Biochemist: The target is a Ni/Fe hydrogenase expression/formation protein from Aquificota: MLKDIGMKKIGVAGVGNVLFKDEGIGVYVVKYLEANYSFDPDIDLIDAGTLGFGLMNYLHEYDHLIIVDTISVNDSPGSVYRLTPDDLSGIASYHQTAHEVEVLQMLELTPLTGKMADTVIIGIIPEDISKSEIGLTERLEDKPFKTAVFQVLKELERLGVRYKKINNRTLQEVVIDFLGTYNGITGKSIWDKDKN

The starting minibinder has 92 residues: MTEEEAKEIMEELKEALKERLEEIGIDNSEGGFGNSDNKAVSVFVLLDDEEIADKLLEMLEDDDDEDYEVQKIDAKLGGKKYSVIVLTQEVN

Modelled complex:
Amino acid sequence: MLKDIGMKKIGVAGVGNVLFKDEGIGVYVVKYLEANYSFDPDIDLIDAGTLGFGLMNYLHEYDHLIIVDTISVNDSPGSVYRLTPDDLSGIASYHQTAHEVEVLQMLELTPLTGKMADTVIIGIIPEDISKSEIGLTERLEDKPFKTAVFQVLKELERLGVRYKKINNRTLQEVVIDFLGTYNGITGKSIWDKDKN
Amino acid sequence: MTEEEAKEIMEELKEALKERLEEIGIDNSEGGFGNSDNKAVSVFVLLDDEEIADKLLEMLEDDDDEDYEVQKIDAKLGGKKYSVIVLTQEVN
């Protein structure tokens, strides 16, 4: 299973803040893949959050990196794009979130400090990234989400990674497990001991 | 914020959630779950009972000499609504 010296190192990094509706979609894609798929050769599925000092390290560490994030393009919410760093730089606008700016900055700065991973961005146009609520908008939670997952799988196939679906967990089940295994649900059962 | 600083903050926030949940009779051995960036760490717990969420919020607000903010937000997952308690600590 482990990659030896000389094998390609492949990562999928989900970027975004799950507290703000559609901004969490990149993280959800990665968690969904982790819950439902196996890969051969093995890959790293990375919850990168809203950036962090690790993005530049990932760009240096991996031979191939797939970034999944929201993008601010003038198109219909739910549209999914496959972009190179150059493509992303060319379509940037003033309406970018703070983490989108940081992603662009890391993509521009990393080549100056060393070799950078061959990078593809799977970008999803959000409907709502300002409301403090966990969960995708209805517009994004079905077909756009599934399209983003498919585009990541397609990129992995392009890189020579085979995959198998090993579970059939819904996004909602994945998100609840990811966030709420801390017993928001099970803790009520413990609290209500009349069910002994 | 360094990765180690983020981990330390996250564990402190998880412990704060765990302690308060235990005080109201909820055994949460794993603590909260979190997300971070270079400016803030957030830890969450998802609850399907709003009265429990309100009680947890009140208890955490009474600890207002800590370095974190607390809020209650909604989660809408598969058509079902949950209450989520969020602790957030900003760096600097």

Where do they meet?

Structural biologist: The binder's strands cover a hydrophobic patch that includes target Val18, Leu19, Ile134, Phe178 and Leu179, and one strand pairs with the backbone of Ile134. All structures and binding effects here are computed, not measured.

Biochemist: Suppose we mutate binder leucine 46 to isoleucine. Is binding predicted to drop?

Structural biologist: Yes, sharply. Leu46, on the second strand, rests against target Ile185, whereas the mutant cannot be placed reliably. Branching next to the backbone may fit poorly here. Leucine stays.

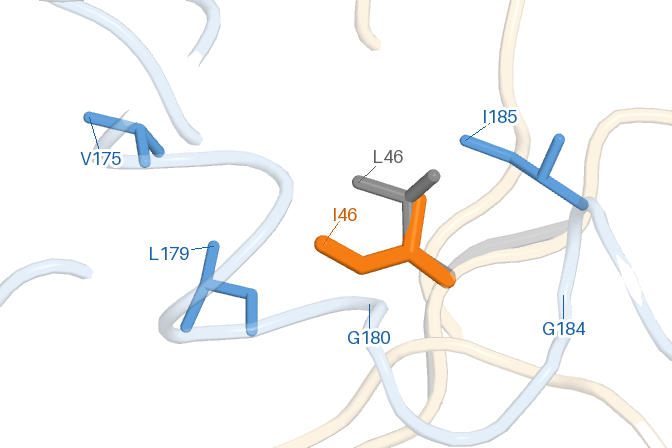
Leucine 46 to isoleucine, overlaid on the parent's pose near target Leu179 and Ile185, with the old side chain gray, the new orange and target residues blue. Here and below, any dashes link polar atoms that lie close in one sampled model; the text goes by what most predictions agree on, which may be fewer bonds.

Biochemist: Is glutamate 30 to aspartate beneficial, detrimental or neutral?

Structural biologist: Neutral, by prediction. This loop residue goes from grazing target Thr181 and Tyr182 to grazing Gly180. The binder shifts and picks up contacts with target Thr181 and Tyr182 elsewhere, without net benefit, so the parent sequence stands.

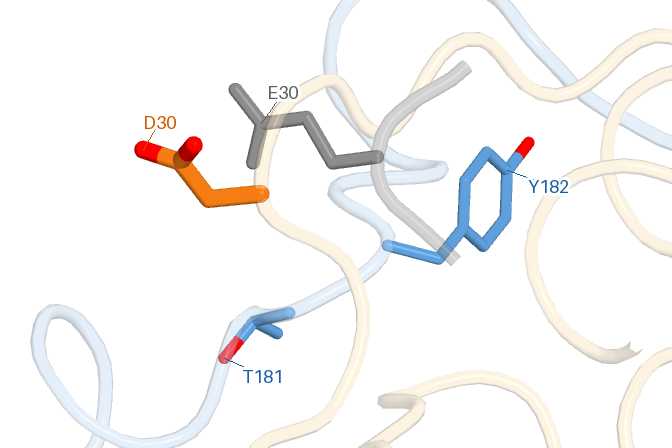
Glutamate 30 to aspartate, with target Thr181 and Tyr182.

Biochemist: Does leucine 77 to asparagine damage binding?

Structural biologist: It does; predicted binding suffers badly. Leu77, on the third strand, lies against Gln172, Val175 and Ile176 of a target helix. With asparagine, no dependable complex emerges, plausibly because a polar amide covers that greasy surface poorly. Leucine is retained.

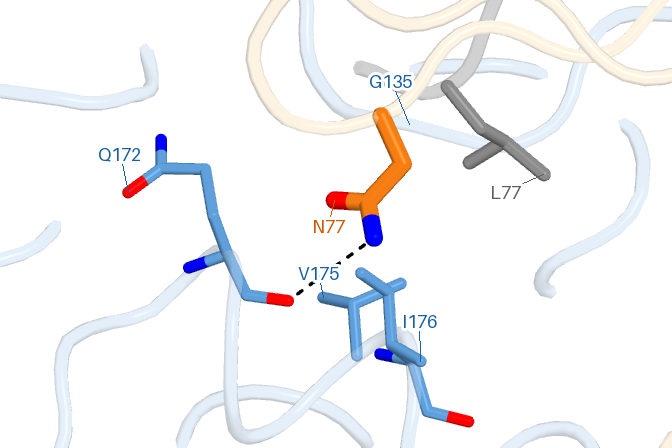
Leucine 77 to asparagine, with target Gln172, Val175 and Ile176.

Biochemist: Assume we change phenylalanine 33 to tyrosine. Does binding fall?

Structural biologist: No, it's predicted to rise. Phe33, on the first strand, contacts target Phe178. Tyrosine keeps that contact, adds target Val18, Asp47 and Leu179, and hydrogen-bonds to Asp47. Its hydroxyl probably anchors the ring at the patch's polar edge. This design becomes the parent sequence.

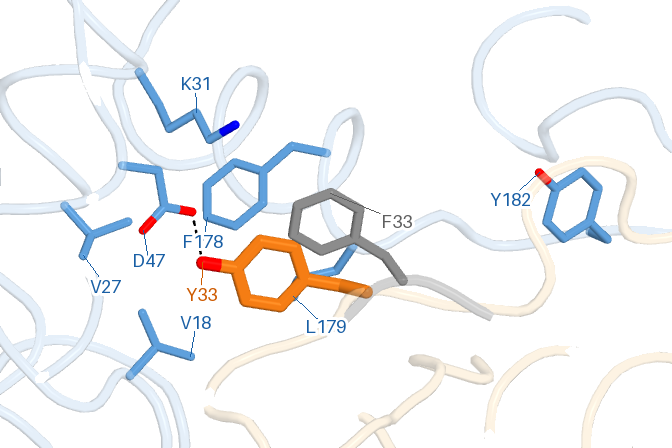
Phenylalanine 33 to tyrosine, with target Val18, Asp47, Phe178 and Leu179.

Biochemist: Which label fits phenylalanine 44 to leucine?

Structural biologist: Beneficial, in the model. Both side chains reach from the second strand to target Leu19 and Ile134, but leucine trades target Val18 for Leu179. A smaller aliphatic group may settle between them more easily than a rigid ring. The mutation carries forward.

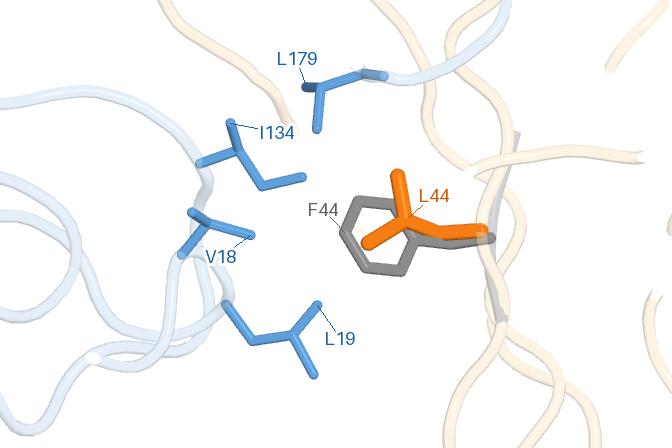
Phenylalanine 44 to leucine, with target Val18, Leu19, Ile134 and Leu179.

Biochemist: Does aspartate 48 to glutamate hurt?

Structural biologist: It doesn't; predicted binding is stable. Asp48, in a loop, hydrogen-bonds to target Tyr182, while the longer glutamate only brushes Tyr182, Asn183 and Ile190. That bond seems to contribute little. The parent sequence keeps aspartate.

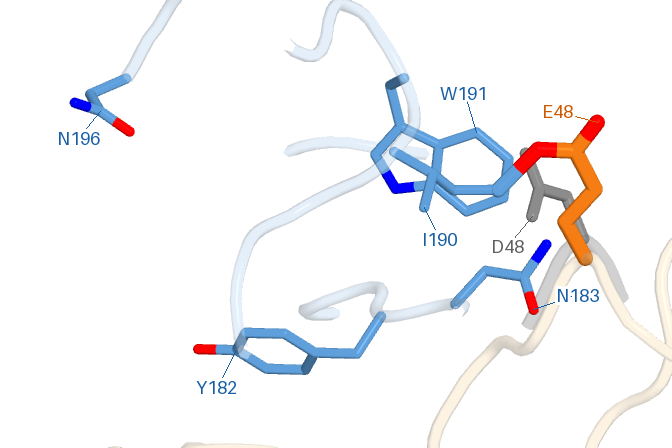
Aspartate 48 to glutamate, with target Tyr182, Asn183 and Ile190.

Biochemist: With isoleucine 26 to leucine, would binding drop?

Structural biologist: No, it's predicted to stay level. Either isomer leans on target Tyr182 from this loop, suggesting that the contact tolerates different branching. Isoleucine remains.

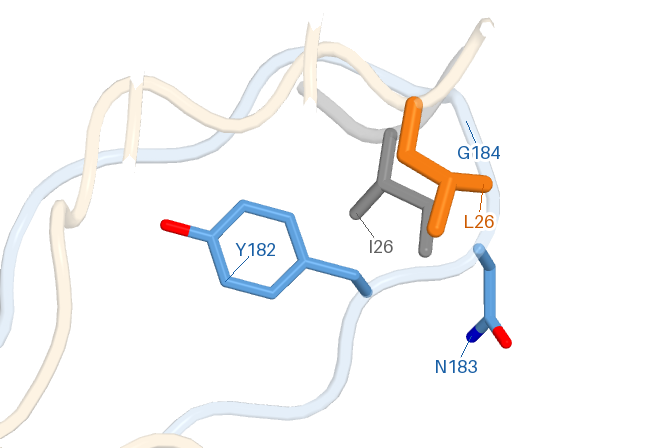
Isoleucine 26 to leucine, with target Tyr182 and Asn183.

Biochemist: How would you classify alanine 75 to isoleucine?

Structural biologist: As strongly detrimental to predicted binding. Ala75 touches target Ile134, and its neighbours on the third strand both hydrogen-bond to that residue's backbone. The mutant has no credible bound arrangement; I infer that the extra bulk pries the backbones apart. Alanine stays.

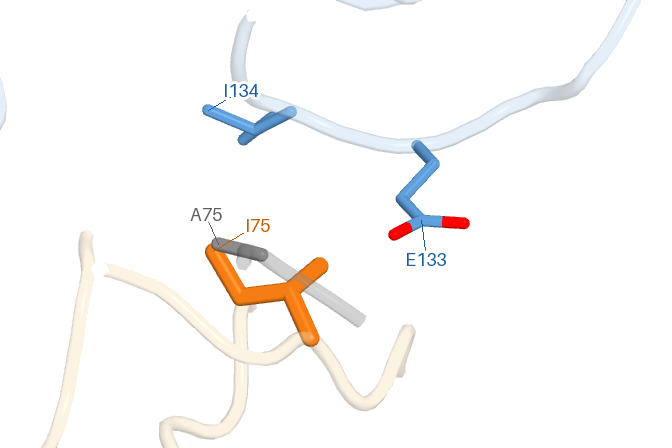
Alanine 75 to isoleucine, with target Glu133 and Ile134.

Biochemist: Is asparagine 35 to glutamine damaging?

Structural biologist: It isn't; modelled binding improves. Asn35, on the first strand, hydrogen-bonds to target Asn17. Glutamine instead bonds to the backbone of target Gly16 and Val18 and nestles against Val18. The extra methylene apparently gives the amide the reach it needs. Gln35 joins the parent sequence.

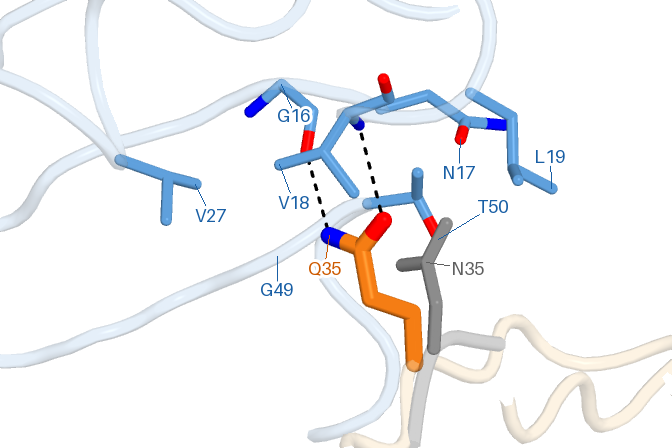
Asparagine 35 to glutamine, with target Gly16, Asn17 and Val18.

Biochemist: Suppose we introduce serine 42 to threonine. Does binding weaken?

Structural biologist: No, it's expected to hold. Both residues merely skim target Leu19 from the second strand. Binder Asp48 loses its bond to target Tyr182, and binder Lys76 its salt bridge to target Glu133, at no evident cost. Serine is kept.

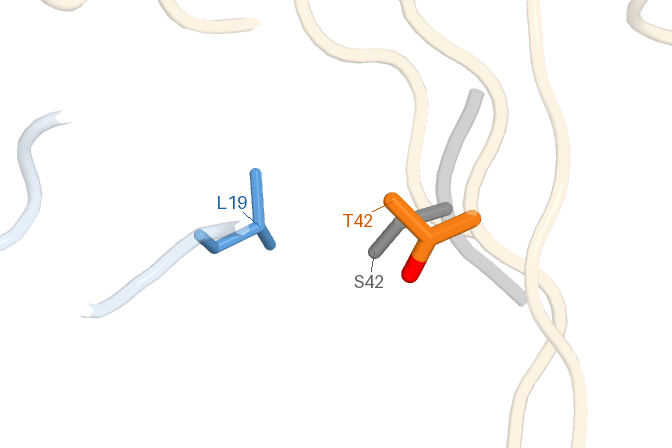
Serine 42 to threonine, with target Leu19.

Biochemist: Choose a label for leucine 44 to valine.

Structural biologist: Neutral, as computed. Leucine packs against target Leu19, Ile134 and Leu179, while valine scarcely reaches Leu19 and Leu179. Binder Ile26, Leu47 and Asp48 also let go of target Tyr182. The contacts don't explain the tolerance, though avoiding phenylalanine's bulk may matter more than filling the space. Leu44 stays.

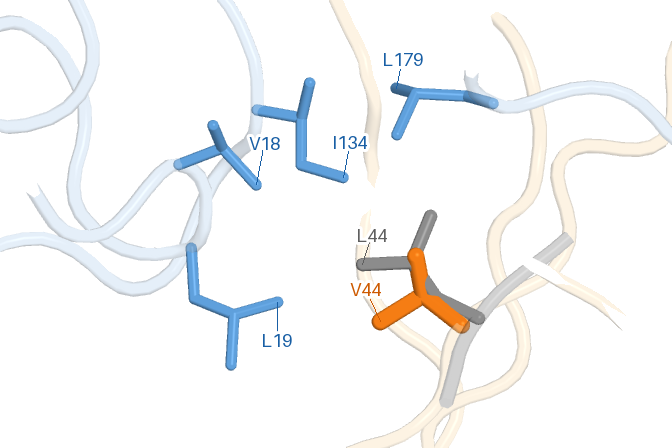
Leucine 44 to valine, with target Leu19, Ile134 and Leu179.

Biochemist: Does glutamine 35 to glutamate harm binding?

Structural biologist: It does; predicted binding suffers. Glutamate keeps a backbone hydrogen bond to target Val18, but loses the packing there and the bond to target Gly16, while contacts elsewhere rearrange. A carboxylate cannot donate hydrogen bonds and is costly to bury, which may explain the loss. Glutamine remains.

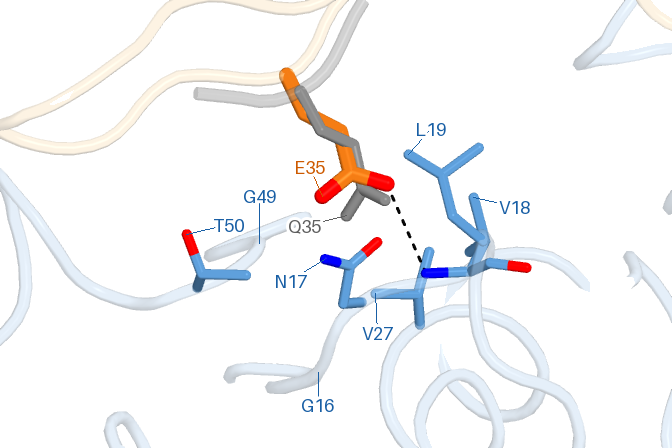
Glutamine 35 to glutamate, with target Gly16 and Val18.

Biochemist: Assume aspartate 74 to isoleucine. Is a drop predicted?

Structural biologist: No, binding is predicted to stay level. This third-strand residue still touches target Glu133 and pairs with the Ile134 backbone. Removing a negative charge beside Glu133 might help, but binder Lys76 loses its salt bridge to that residue, so the effects may cancel. The parent sequence is unchanged.

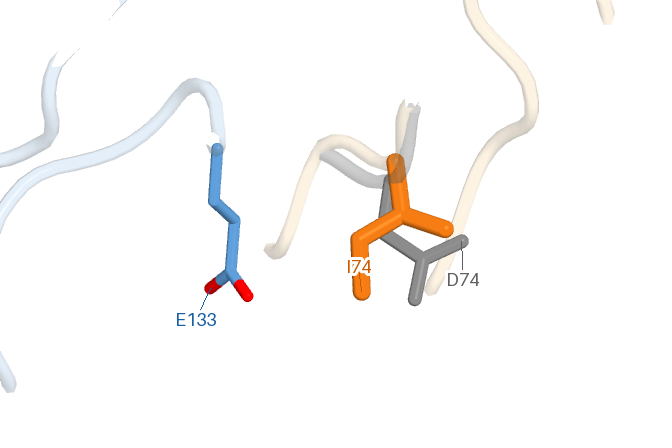
Aspartate 74 to isoleucine, with target Glu133.

Biochemist: Is leucine 46 to phenylalanine beneficial, detrimental or neutral?

Structural biologist: Detrimental, by prediction. In the current parent, Leu46 contacts target Leu179. The ring adds target Ile176, and further contacts form elsewhere, so lost packing isn't the explanation. Together with the isoleucine result, this suggests a preference for leucine's shape. The mutation is set aside.

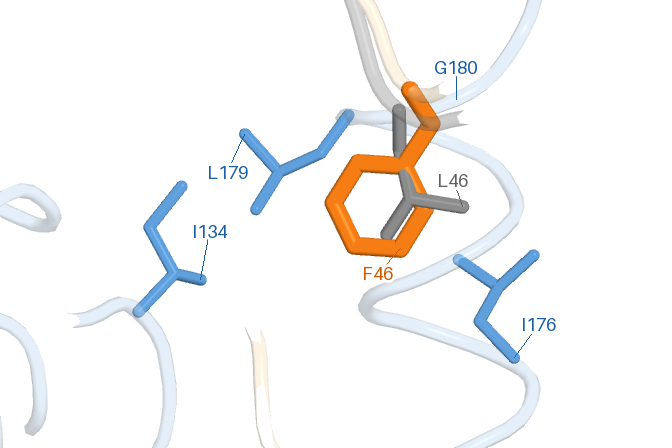
Leucine 46 to phenylalanine, with target Ile176 and Leu179.

Biochemist: Does lysine 7 to isoleucine impair binding?

Structural biologist: It doesn't; computed binding is steady. Neither side chain makes a lasting target contact from the first helix, which probably explains the indifference. Lysine stays.

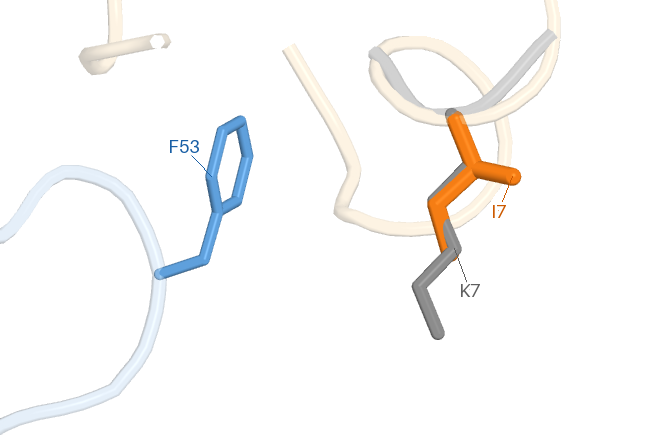
Lysine 7 to isoleucine, with target Phe53.

Biochemist: If we mutate tyrosine 33 to arginine, does binding fall?

Structural biologist: Yes, it's predicted to drop. Arginine forms a salt bridge with target Asp47 and retains Phe178 and Leu179, but loses Val18. Binder Gln35 also abandons target Gly16 and Val18 for Asn17. The charge pair seemingly cannot repay those losses, so tyrosine is retained.

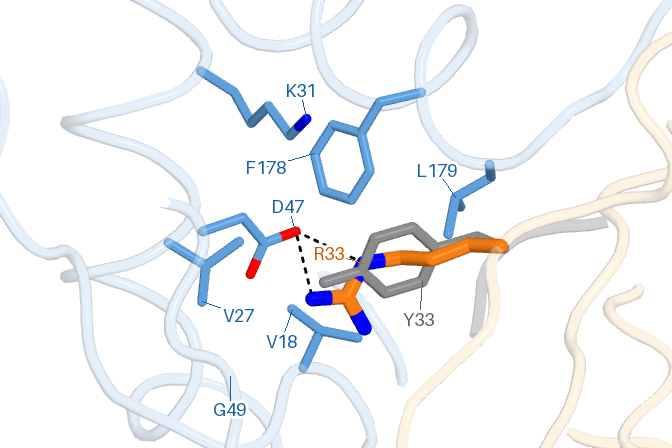
Tyrosine 33 to arginine, with target Val18, Asp47, Phe178 and Leu179.

Biochemist: What label does aspartate 74 to asparagine get?

Structural biologist: Neutral, in the prediction. Contact with target Glu133 and backbone pairing with target Ile134 persist. As with isoleucine, both the like-charge pairing and binder Lys76's salt bridge disappear; binder Ile26 and Asp48 also release target Tyr182. The backbone seems to matter more here than the side chain. Aspartate stays.

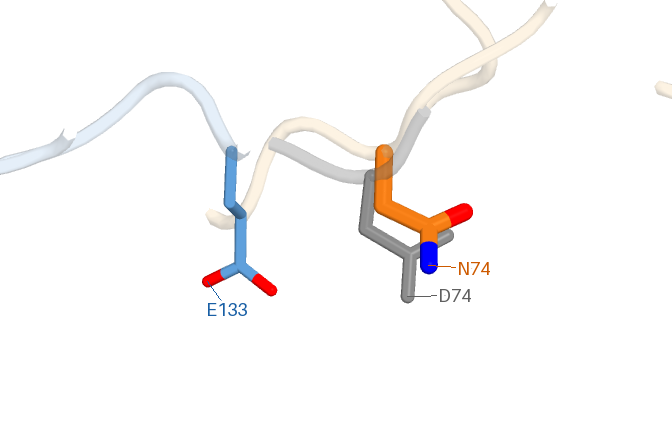
Aspartate 74 to asparagine, with target Glu133.

Biochemist: Which design ranks highest overall?

Structural biologist: The one combining phenylalanine 33 to tyrosine, phenylalanine 44 to leucine and asparagine 35 to glutamine. It is predicted to bind far better than the start, with a confidently modelled interface: MTEEEAKEIMEELKEALKERLEEIGIDNSEGGYGQSDNKAVSVLVLLDDEEIADKLLEMLEDDDDEDYEVQKIDAKLGGKKYSVIVLTQEVN

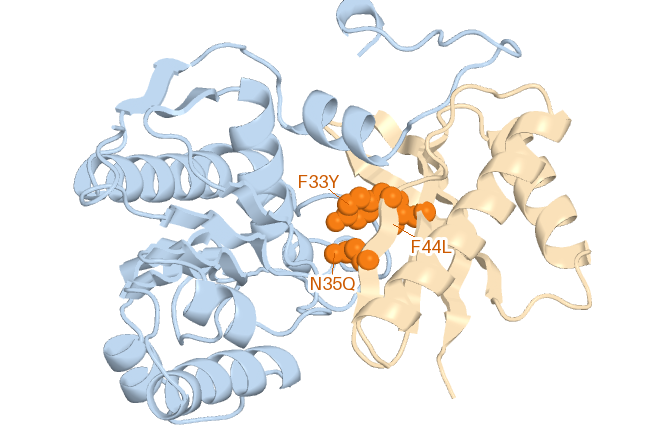
The whole final complex, with the target pale blue, the binder pale orange and side chains that differ from the start as orange spheres.

Biochemist: What does this target want from a binder?

Structural biologist: The predictions favor a closely fitted hydrophobic face edged with uncharged hydrogen-bonding groups. On the binder, that means tyrosine at 33 to reach target Asp47, and glutamine at 35 for the backbone of target Gly16 and Val18. They favor a modest aliphatic residue at 44, leucine at 46 and 77 against the target helix, and a small alanine at 75, where the strand pairs with target Ile134.

Binder positions 7, 26, 30, 42, 48 and 74 tolerate the mutations tried. The changes predicted to weaken binding are arginine at 33, glutamate at 35, aromatic bulk at 44 or 46, isoleucine at 46 or 75, and a polar amide at 77.